How can a small helical protein grip a surface where greasy side chains lie among exposed backbone groups and charges of both signs? Nonpolar patches favor burial, but any polar group buried alongside them gives up water and needs a new partner. This is the problem posed by a site of strands and loops on a bactofilin family protein from Escherichia coli. All structures and binding outcomes here are computational predictions, and none has been measured.

Target sequence: MFKRNKLDNVNLSEGSGVVTESVVCDSVASEQQMNNVQRGTITTIAGGVHIEGNIDSDSEVNIFGTLQGNIQVSGNRVVVMKGGKVNGDIICQDLIVDGDVVGRCTGNLVEIGKNGCISGALCYQSLTVEKGGSFTGEATILTEKT

Starting minibinder, 78 residues: SMRKEIEELFEIFKEIIENNPFDKQRMIQIFEVLFSILMQKGALSPRLMIRTHDKLSEGEKKEEYLKVLEELKEAVLN

Backbone model:
């Protein structure tokens, strides 16, 4: 293990191996990605659009419409807006869900907004669920890689 | 300047809304385009986008969307 070399330090800490439900609103409430402004290329699936296929990108992806398939965004965030729907897996650095996701979600920072619903599986380092948001399924804490 | 560009952008979108017949889905689509432009310029956070978008589902007439546009403009410029 590990490696230390790194950069900053925090730690590795893994969850204790027991999946703790995060449906309780006492998870760390923080304004992580929702206030973070980014500049650059953005891919947007407009409301009313239905796509079957996968998105593979290294820049931000915003979903207002419906996607049947997987999203993989390297080093950037995915935002699923109210009314947006993703049926498939999402892998990204930061995930903000204010719409509906059915599938497996993996992200360092995951925020479920007041209209957001994730069903399936969630793998995260930090999870914030706003009042009104919901998660159903299995939750696992990412093992650290710093 | 970036502030001037943003002010001009909002004037364009105000005219787009004023010149279109009212249709809720069309109004929401107009805002989706505006959000994309503002985010590409680094002028819009996800929180502000989500809060504004949430208001769009409740509108019943064009004047309500023009009010939301003005509120977004003030929030982006301040």
């Amino acid at each position: 293990m590990f490696k230390r070399n790194k950069l900053d330090n925090v730690n590795l800490s893994e969850g204790s191996g027991v999946v703790t439900e995060s449906v309780v609103c006492d998870s760390v409430a923080s304004e992580q990605q929702m206030n973070n402004v980014q500049r650059g290329t953005i891919t947007t699936i407009a409301g009313g659009v239905h796509i079957e296929g996968n998105i593979d990108s290294d820049s931000e992806v915003n979903i207002f419409g419906t996607l049947q398939g997987n999203i993989q965004v390297s080093g950037n965030r995915v935002v699923v807006m109210k009314g947006g729907k993703v049926n498939g897996d999402i892998i990204c650095q930061d995930l903000i869900v204010d719409g509906d996701v059915v599938g497996r979600c993996t992200g360092n920072l995951v925020e479920i907004g007041k209209n957001g619903c994730i069903s399936g599986a969630l793998c995260y380092q930090s999870l914030t669920v706003e009042k009104g948001g919901s998660f159903t399924g299995e939750a696992t804490i990412l093992t650290e890689k710093t | 300047s970036m502030r001037k560009e943003i002010e001009e952008l909002f004037e364009i979108f105000k005219e787009i809304i004023e010149n279109n017949p009212f249709d809720k889905q069309r109004m929401i689509q107009i805002f989706e385009v505006l959000f994309s432009i503002l985010m590409q310029k680094g002028a819009l956070s996800p929180r502000l986008m989500i809060r504004t978008h949430d208001k769009l589902s409740e509108g019943e007439k064009k004047e309500e969307y023009l009010k939301v546009l003005e509120e977004l403009k003030e929030a982006v410029l301040n």

The starting binder docks through helices 2 and 3. Helix 2 lies against the target's Ile42, Thr44, Gly47 and Phe64, while helix 3 covers target Met81 and Ile96 and reaches Lys82 and Lys114. Every swap is in the binder, and each candidate is made from and compared with the best design so far.

## Candidate 1

What do M39Q and Q40E in helix 2 do together with P46V in helix 3?

Result: The candidate is expected to be a stronger binder and becomes the best design so far. Binder Gln39 keeps methionine's packing on target Ile42, and its amide adds hydrogen bonds to Glu60 and Asn62. Binder Glu40 retains a backbone hydrogen bond with target Gly40 and now packs along Gly40, Thr41 and Ile42. Binder Val46 trades proline's contact with target Met34 for Val79, keeping Arg77 and Ile96. Any of these could contribute.

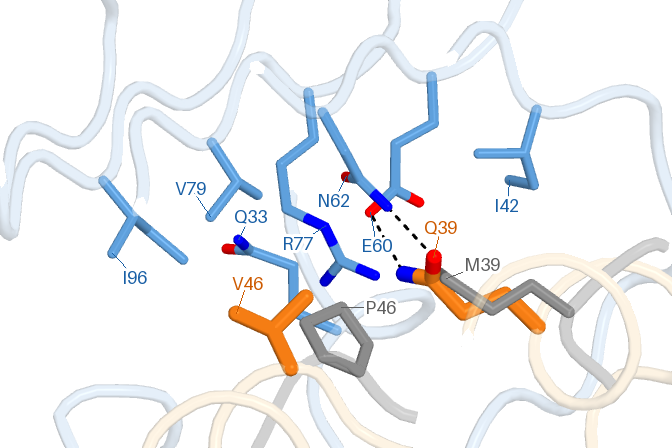
P46V and M39Q near target Ile42, Glu60, Asn62, Val79 and Ile96, with old side chains gray, new ones orange and target residues blue. The close-ups each come from a single predicted structure, whose polar contacts are dashed; the text follows the consensus of the predictions, so the two can differ.

## Candidate 2

How does the binder fare with E5D in helix 1 and R47E in helix 3?

Result: It comes out behind in the prediction. Neither position touches the target steadily before or after, yet the binder shifts. The charge reversal at 47 might matter, but the contacts offer no explanation.

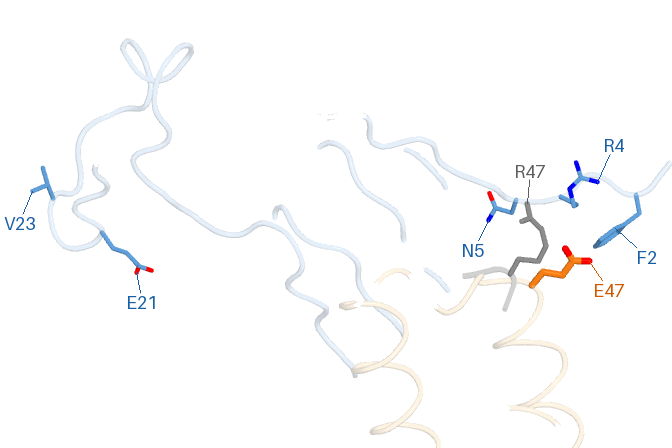
R47E with target Phe2, Arg4, Asn5, Glu21 and Val23.

## Candidate 3

What follows from Q39K, V46A and I50L?

Result: A far weaker binder is expected, and no reliable docking emerges. Binder Gln39 had bonded to target Glu60 and Asn62, Val46 had covered target Val79 and Ile96, and Ile50 had rested on target Met81 and Asp98. Alanine offers less nonpolar surface, leucine branches differently and lysine adds a charge, so several causes are plausible.

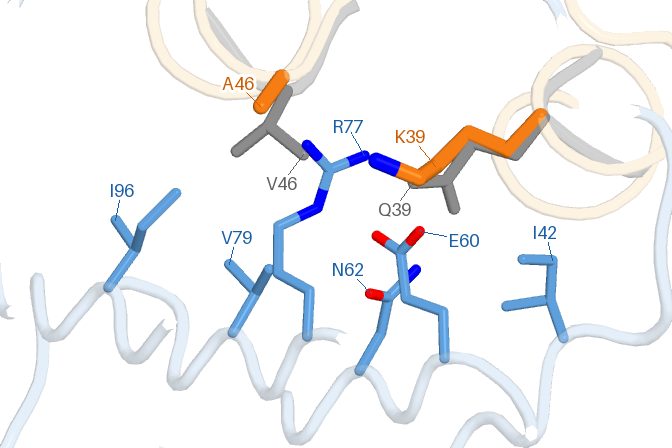
Q39K and V46A laid onto the earlier pose, near target Ile42, Glu60, Asn62, Val79 and Ile96.

## Candidate 4

What is the effect of E32L and K41S in helix 2?

Result: This pair falls far behind in the prediction. Binder Leu32 still packs on target Phe64 but cannot make glutamate's hydrogen bond to the Gly47 backbone. Binder Ser41 loses lysine's faint contact with target Arg39. As the binder shifts, its Gln29 releases target Gly47 and its Phe35 leaves target Phe64. New packing on target Phe2 and Leu7 apparently does not compensate.

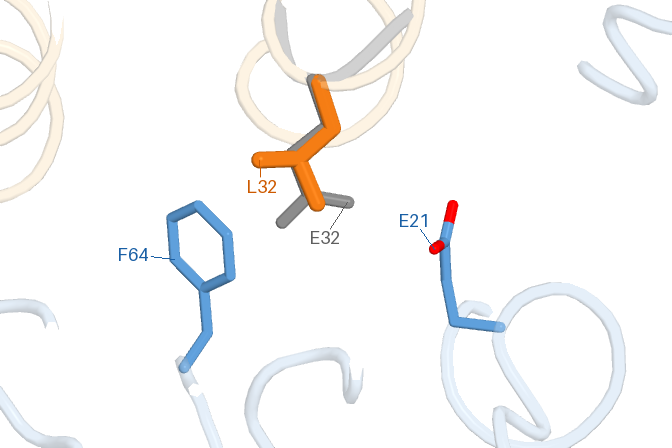
E32L near target Glu21 and Phe64, with the old binder laid onto the new pose.

## Candidate 5

How do Q29E, K41F and R47H work together?

Result: The candidate is expected to be a weaker binder. Binder Glu29 loses glutamine's hydrogen bond to the target's Gly47 backbone, perhaps because a carboxylate cannot donate one. Binder Phe41 finds no steady partner. Binder His47 gains a hydrogen bond to target Glu111, but in the shifted arrangement binder Gln39 and Glu40 lose target Glu60 and Ile42, respectively.

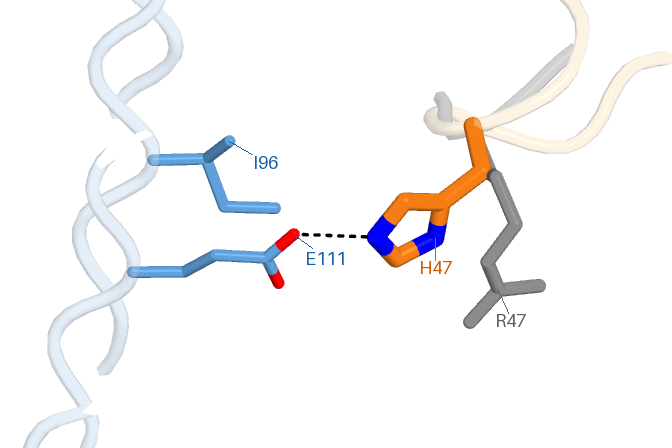
R47H near target Ile96 and Glu111, with the old binder laid onto the new pose.

## Candidate 6

What happens with the neighboring swaps E40Q and K41M?

Result: The design comes out far behind in the prediction. Where binder Glu40 lay along target Gly40 to Ile42, glutamine only grazes Ile42, and binder Met41 has no steady contact. The binder moves, breaking its hydrogen bonds to target Thr44 and Gly47. Removing these two charges may unsettle helix 2, though their effects cannot be separated.

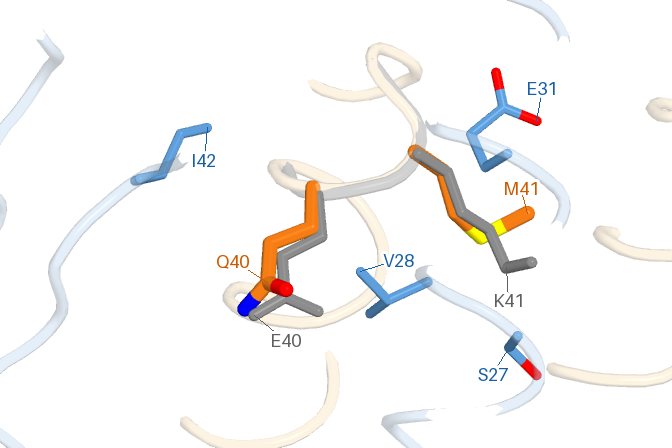
E40Q and K41M near target Ser27, Val28, Glu31 and Ile42, with the old binder laid onto the new pose.

## Candidate 7

Where do Q29N, D54E, S57E and L72F take the design?

Result: It comes out ahead in the prediction, and all four swaps enter the best design so far. The shorter binder Asn29 keeps the hydrogen bond to target Gly47. Binder Glu54 gives up a salt bridge with target Lys82, keeps one with Lys114 and gains a hydrogen bond to Asn115, still close to negatively charged Asp98. Binder Glu57 loses serine's hydrogen bond to target Lys82, and Phe72 makes no steady contact. The binder's Arg47 now forms a salt bridge with target Glu130. The new polar pairings may outweigh those lost.

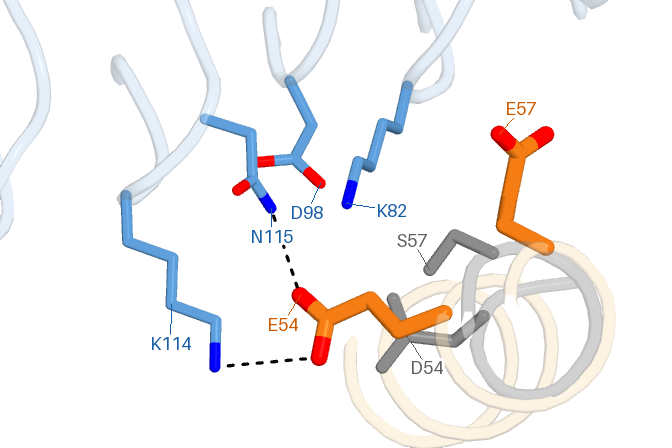
D54E and S57E beside target Lys82, Asp98, Lys114 and Asn115.

## Candidate 8

What comes of I37L, V46I, I50W and E54D?

Result: The candidate is expected to be a much weaker binder. Binder Ile46 and Trp50 both lose target Met34, although the large tryptophan adds Ile96 and Gly113. Binder Asp54 only brushes target Lys82 and Lys114, losing glutamate's salt bridge and hydrogen bond. Binder position 37 stays clear of the target. Aspartate did form salt bridges in earlier designs, so the added bulk nearby may be keeping it out of reach.

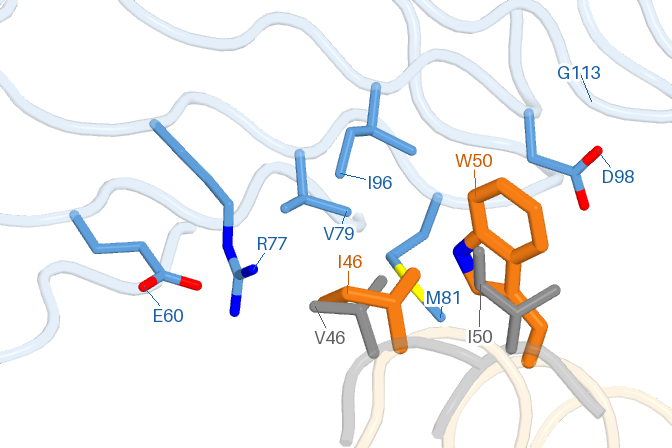
V46I and I50W among target Arg77, Val79, Met81, Ile96, Asp98 and Gly113.

## Candidate 9

How do E40Q and K41M behave alongside V46P?

Result: Together they land far behind in the prediction. Binder Gln40 keeps target Ile42 but loses Gly40 and Thr41, and Met41 lacks the backbone hydrogen bond that Lys41 made to target Arg39. Binder Pro46 loses target Met34 and Val79. The binder shifts, and its Ser36 again releases target Thr44. The echo of candidate 6 suggests that the shared pair is costly.

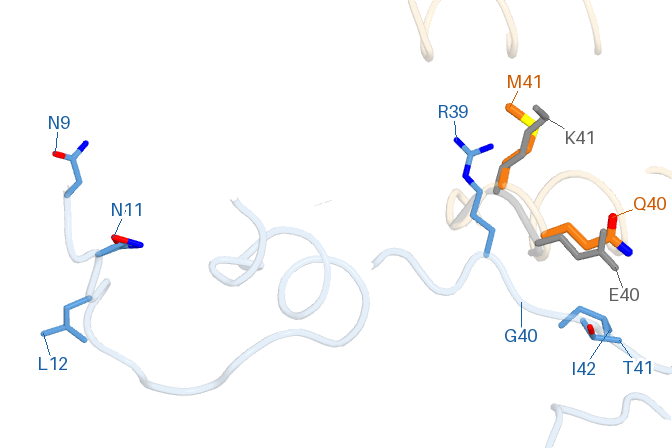
E40Q and K41M near target Arg39, Gly40, Thr41 and Ile42.

## Candidate 10

What do F22Y in a loop and A75E in helix 4 do?

Result: A stronger binder is expected, and this becomes the best design so far. Neither position contacts the target steadily before or after, and binder Ile50 even loses its packing on target Met34. Both swaps add polarity, but the contacts do not explain the gain.

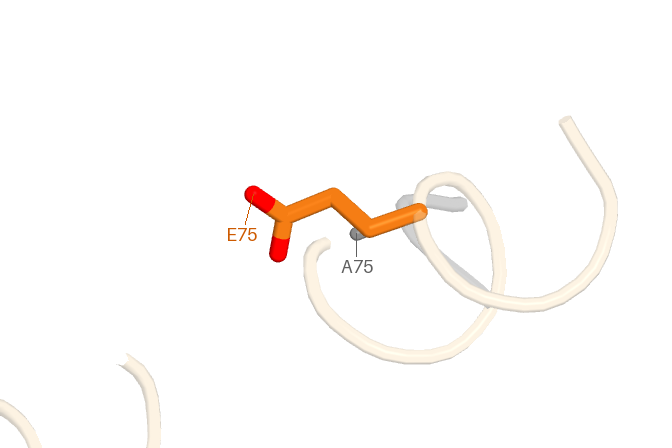
A75E, with no target residue close enough to be drawn.

## Candidate 11

How does the interface respond to E40L, I50F and E54W?

Result: The design drops far behind in the prediction, with no dependable placement on the target. Binder Glu40 had hydrogen-bonded to the target's Ile42 backbone, and Glu54 had paired with target Lys114. Leucine and tryptophan cannot reproduce these carboxylate interactions, while phenylalanine at binder position 50 may crowd target Met81.

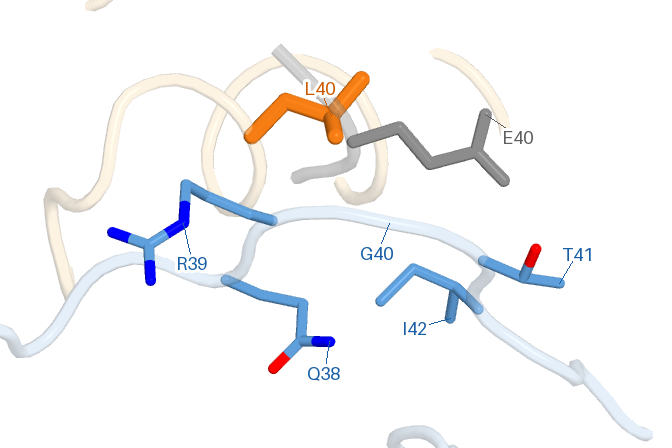
E40L laid onto the earlier pose, beside target Gln38 to Ile42.

## Candidate 12

What about N20S and P21K in a loop, with Y65F in helix 4?

Result: The candidate comes out about level in the prediction and is not carried forward. None of these positions has a steady target contact in either design, which is consistent with their tolerating these swaps.

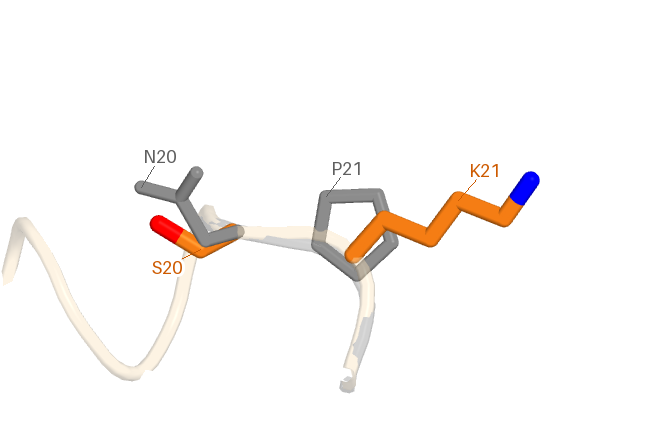
N20S and P21K, with the old binder laid onto the new pose and no target residue close enough to be drawn.

## Candidate 13

What is the outcome of Q39Y with V46I?

Result: This is expected to be a far weaker binder. Binder Tyr39 still packs on target Ile42 and bonds to Glu60, but loses Asn62. Binder Ile46 touches target Arg77 in place of Val79 and Ile96. The binder's Glu40 also loses target Thr41 and Ile42. The larger side chains may prevent close seating, despite a few new contacts elsewhere.

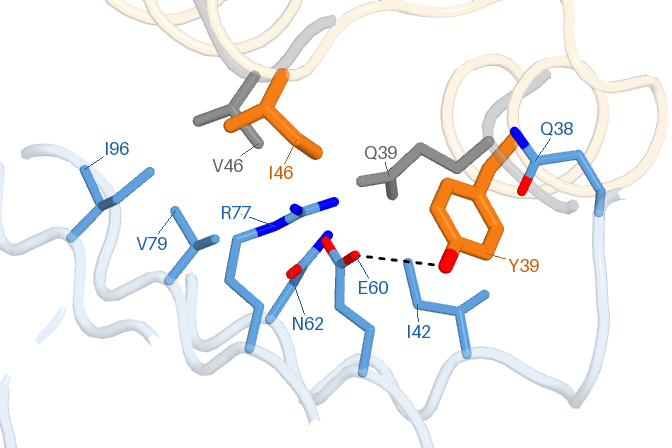
Q39Y and V46I among target Ile42, Glu60, Asn62, Arg77, Val79 and Ile96.

## Candidate 14

How do S36D, E40I and the loop swap S45P fare?

Result: They come out far behind in the prediction, and the docking is uncertain. Binder Ser36 had hydrogen-bonded to target Thr44, where aspartate would bring a larger, charged group. Isoleucine's side chain cannot replace binder Glu40's bond to the target's Ile42 backbone. Proline may also constrain the binder loop, where Ser45 only grazed target Asn36.

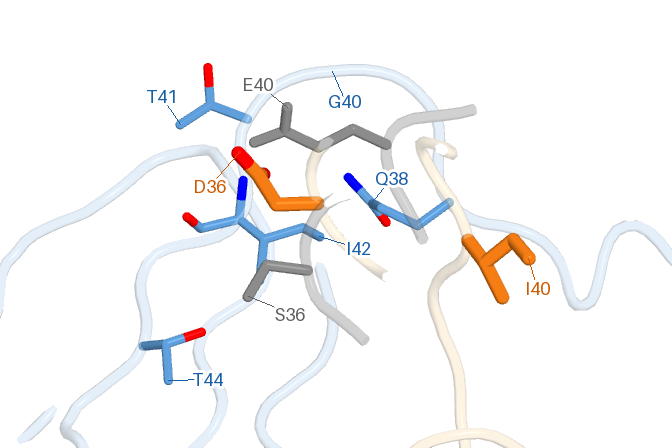
E40I and S36D laid onto the earlier pose, near target Gly40, Thr41, Ile42 and Thr44.

## Candidate 15

What changes with Q39L and S45T?

Result: The candidate is expected to bind about equally well, so the best design so far stays. Binder Leu39 keeps the packing on target Ile42 but forfeits the hydrogen bonds to Glu60 and Asn62. Binder Thr45 packs on target Asn35, and binder Ile50 regains target Met34. Either those hydrogen bonds add little or the new packing offsets their loss.

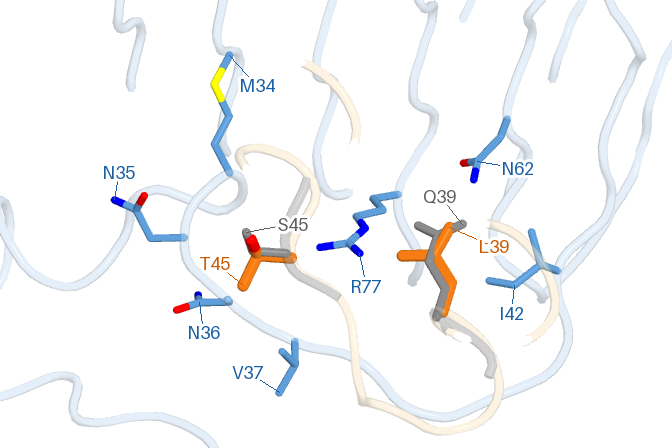
Q39L and S45T near target Met34, Asn35, Asn36, Ile42 and Asn62.

## Candidate 16

What follows from F35L, E40P, I50M and E54D?

Result: A much weaker binder is expected, with no trustworthy model of the complex. Each swap alters a contact: binder Phe35 with target Phe64, Glu40 with target Gly40 to Ile42, Ile50 with target Met81, and Glu54 with target Lys114. Proline lacks a backbone NH and could distort helix 2, but no single cause is isolated.

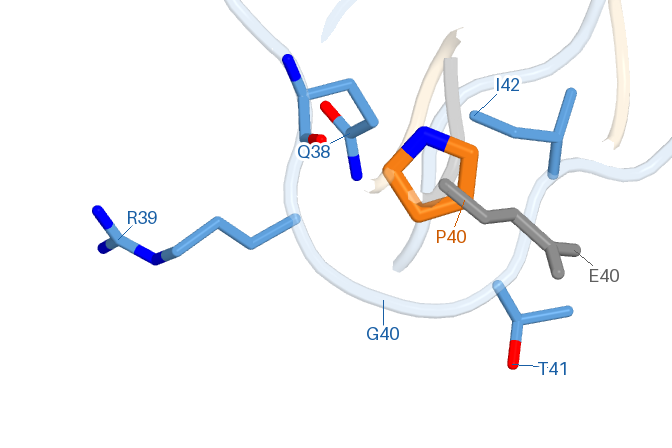
E40P laid onto the earlier pose, beside target Gln38 to Ile42.

## Candidate 17

What do E32N and R47Y do together?

Result: The pair ends up far behind in the prediction. Binder Asn32 keeps target Phe64 but loses Ala46 and the hydrogen bond to Gly47, perhaps for lack of reach or charge. Binder Tyr47 exchanges arginine's salt bridge with target Glu130 for packing and a hydrogen bond at Glu111. The binder shifts, losing its hydrogen bonds to target Thr44 and Ile42.

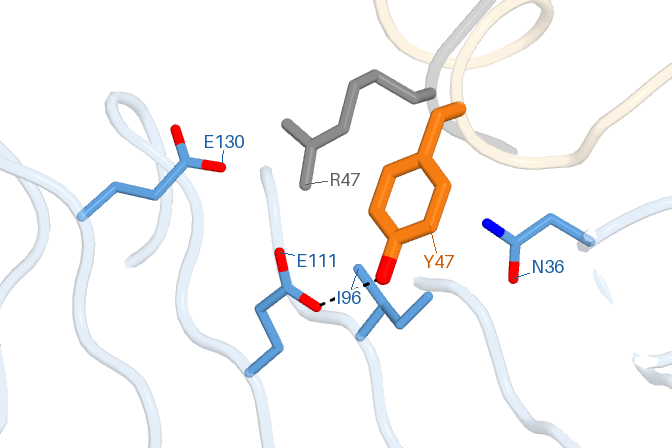
R47Y near target Asn36, Ile96, Glu111 and Glu130.

## Candidate 18

What is the effect of M49W and E57Q in helix 3?

Result: The candidate is expected to be a far weaker binder and finds no convincing position on the target. The binder's flexible Met49 had packed on target Met81, where a rigid tryptophan ring may not fit. Binder Glu57 only skimmed target Lys82, though losing its charge could also matter.

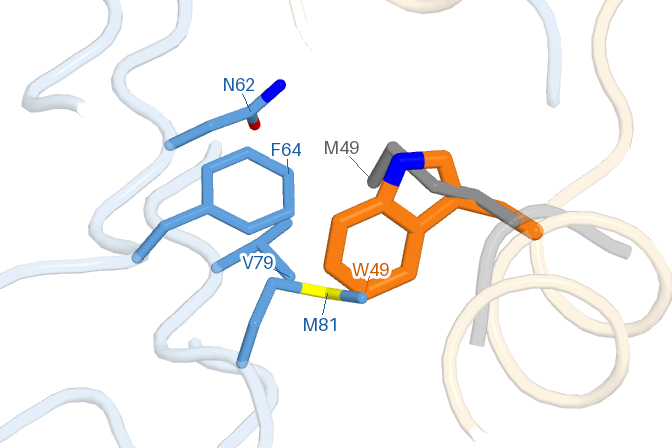
M49W laid onto the earlier pose, near target Asn62, Phe64, Val79 and Met81.

## Candidate 19

How does the design fare with E32D and F35E?

Result: It comes out far behind in the prediction, without a reliable docked arrangement. Both binder positions had packed on target Phe64. Aspartate keeps the charge at 32 but may fall short of target Gly47, while glutamate at 35 replaces an aromatic partner with a charge that is costly to bury.

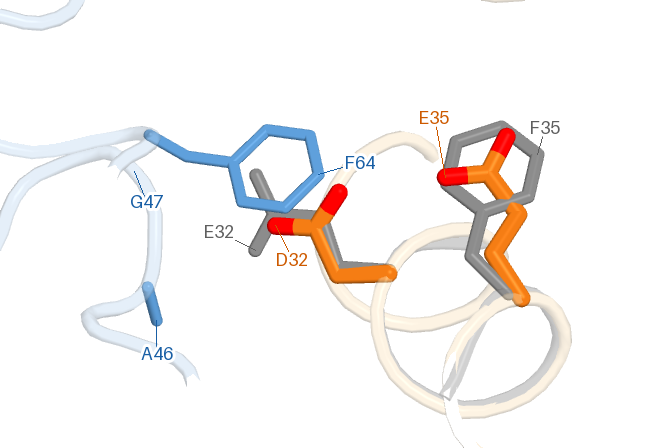
E32D and F35E laid onto the earlier pose, near target Ala46, Gly47 and Phe64.

## What this target wants

The best design overall is candidate 10, which comes out far ahead of the start in the prediction and has a confidently modelled interface. It carries F22Y, Q29N, M39Q, Q40E, P46V, D54E, S57E, L72F and A75E.

Final sequence: SMRKEIEELFEIFKEIIENNPYDKQRMINIFEVLFSILQEKGALSVRLMIRTHEKLEEGEKKEEYLKVLEEFKEEVLN

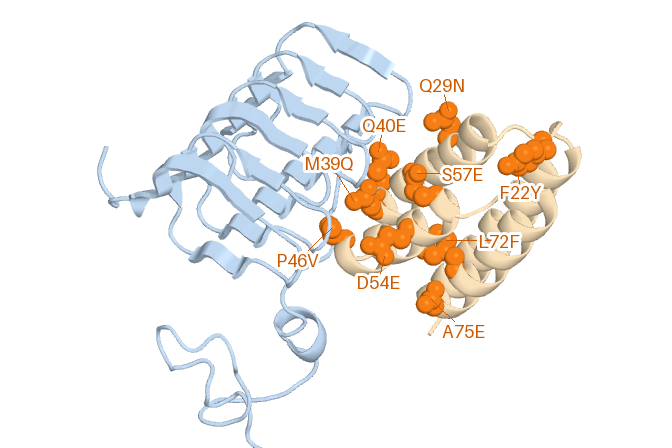
The whole final complex, with the target pale blue, the binder pale orange and side chains that differ from the start shown as orange spheres.

Because the swaps come in groups, preferences at single positions are inferences. On helix 2, the predictions favor polar partners for the target's loop backbone: binder Gln25, Asn29 and Glu32 for target Gly47, and binder Glu40 for target Ile42. They also favor a small hydroxyl at binder position 36 for target Thr44, and an aromatic ring at 35 against target Phe64. Binder position 39 covers target Ile42 with either glutamine or, alongside Thr45, leucine.

On helix 3, the predictions favor moderately sized nonpolar side chains: binder Val46 on target Val79 and Ile96, and binder Met49 and Ile50 on target Met81. Binder His53, unchanged throughout, rests on target Phe64, Met81 and Lys82. Complementary charges complete the interface, with binder Arg47 facing target Glu130 and binder Glu54 facing target Lys114.

The predictions disfavor combinations that put large rings at binder positions 39, 49 or 50, change Val46, or replace Glu32, Glu40, Lys41 or Arg47. They favor preserving the polar contacts of helix 2 together with the compact packing of helix 3.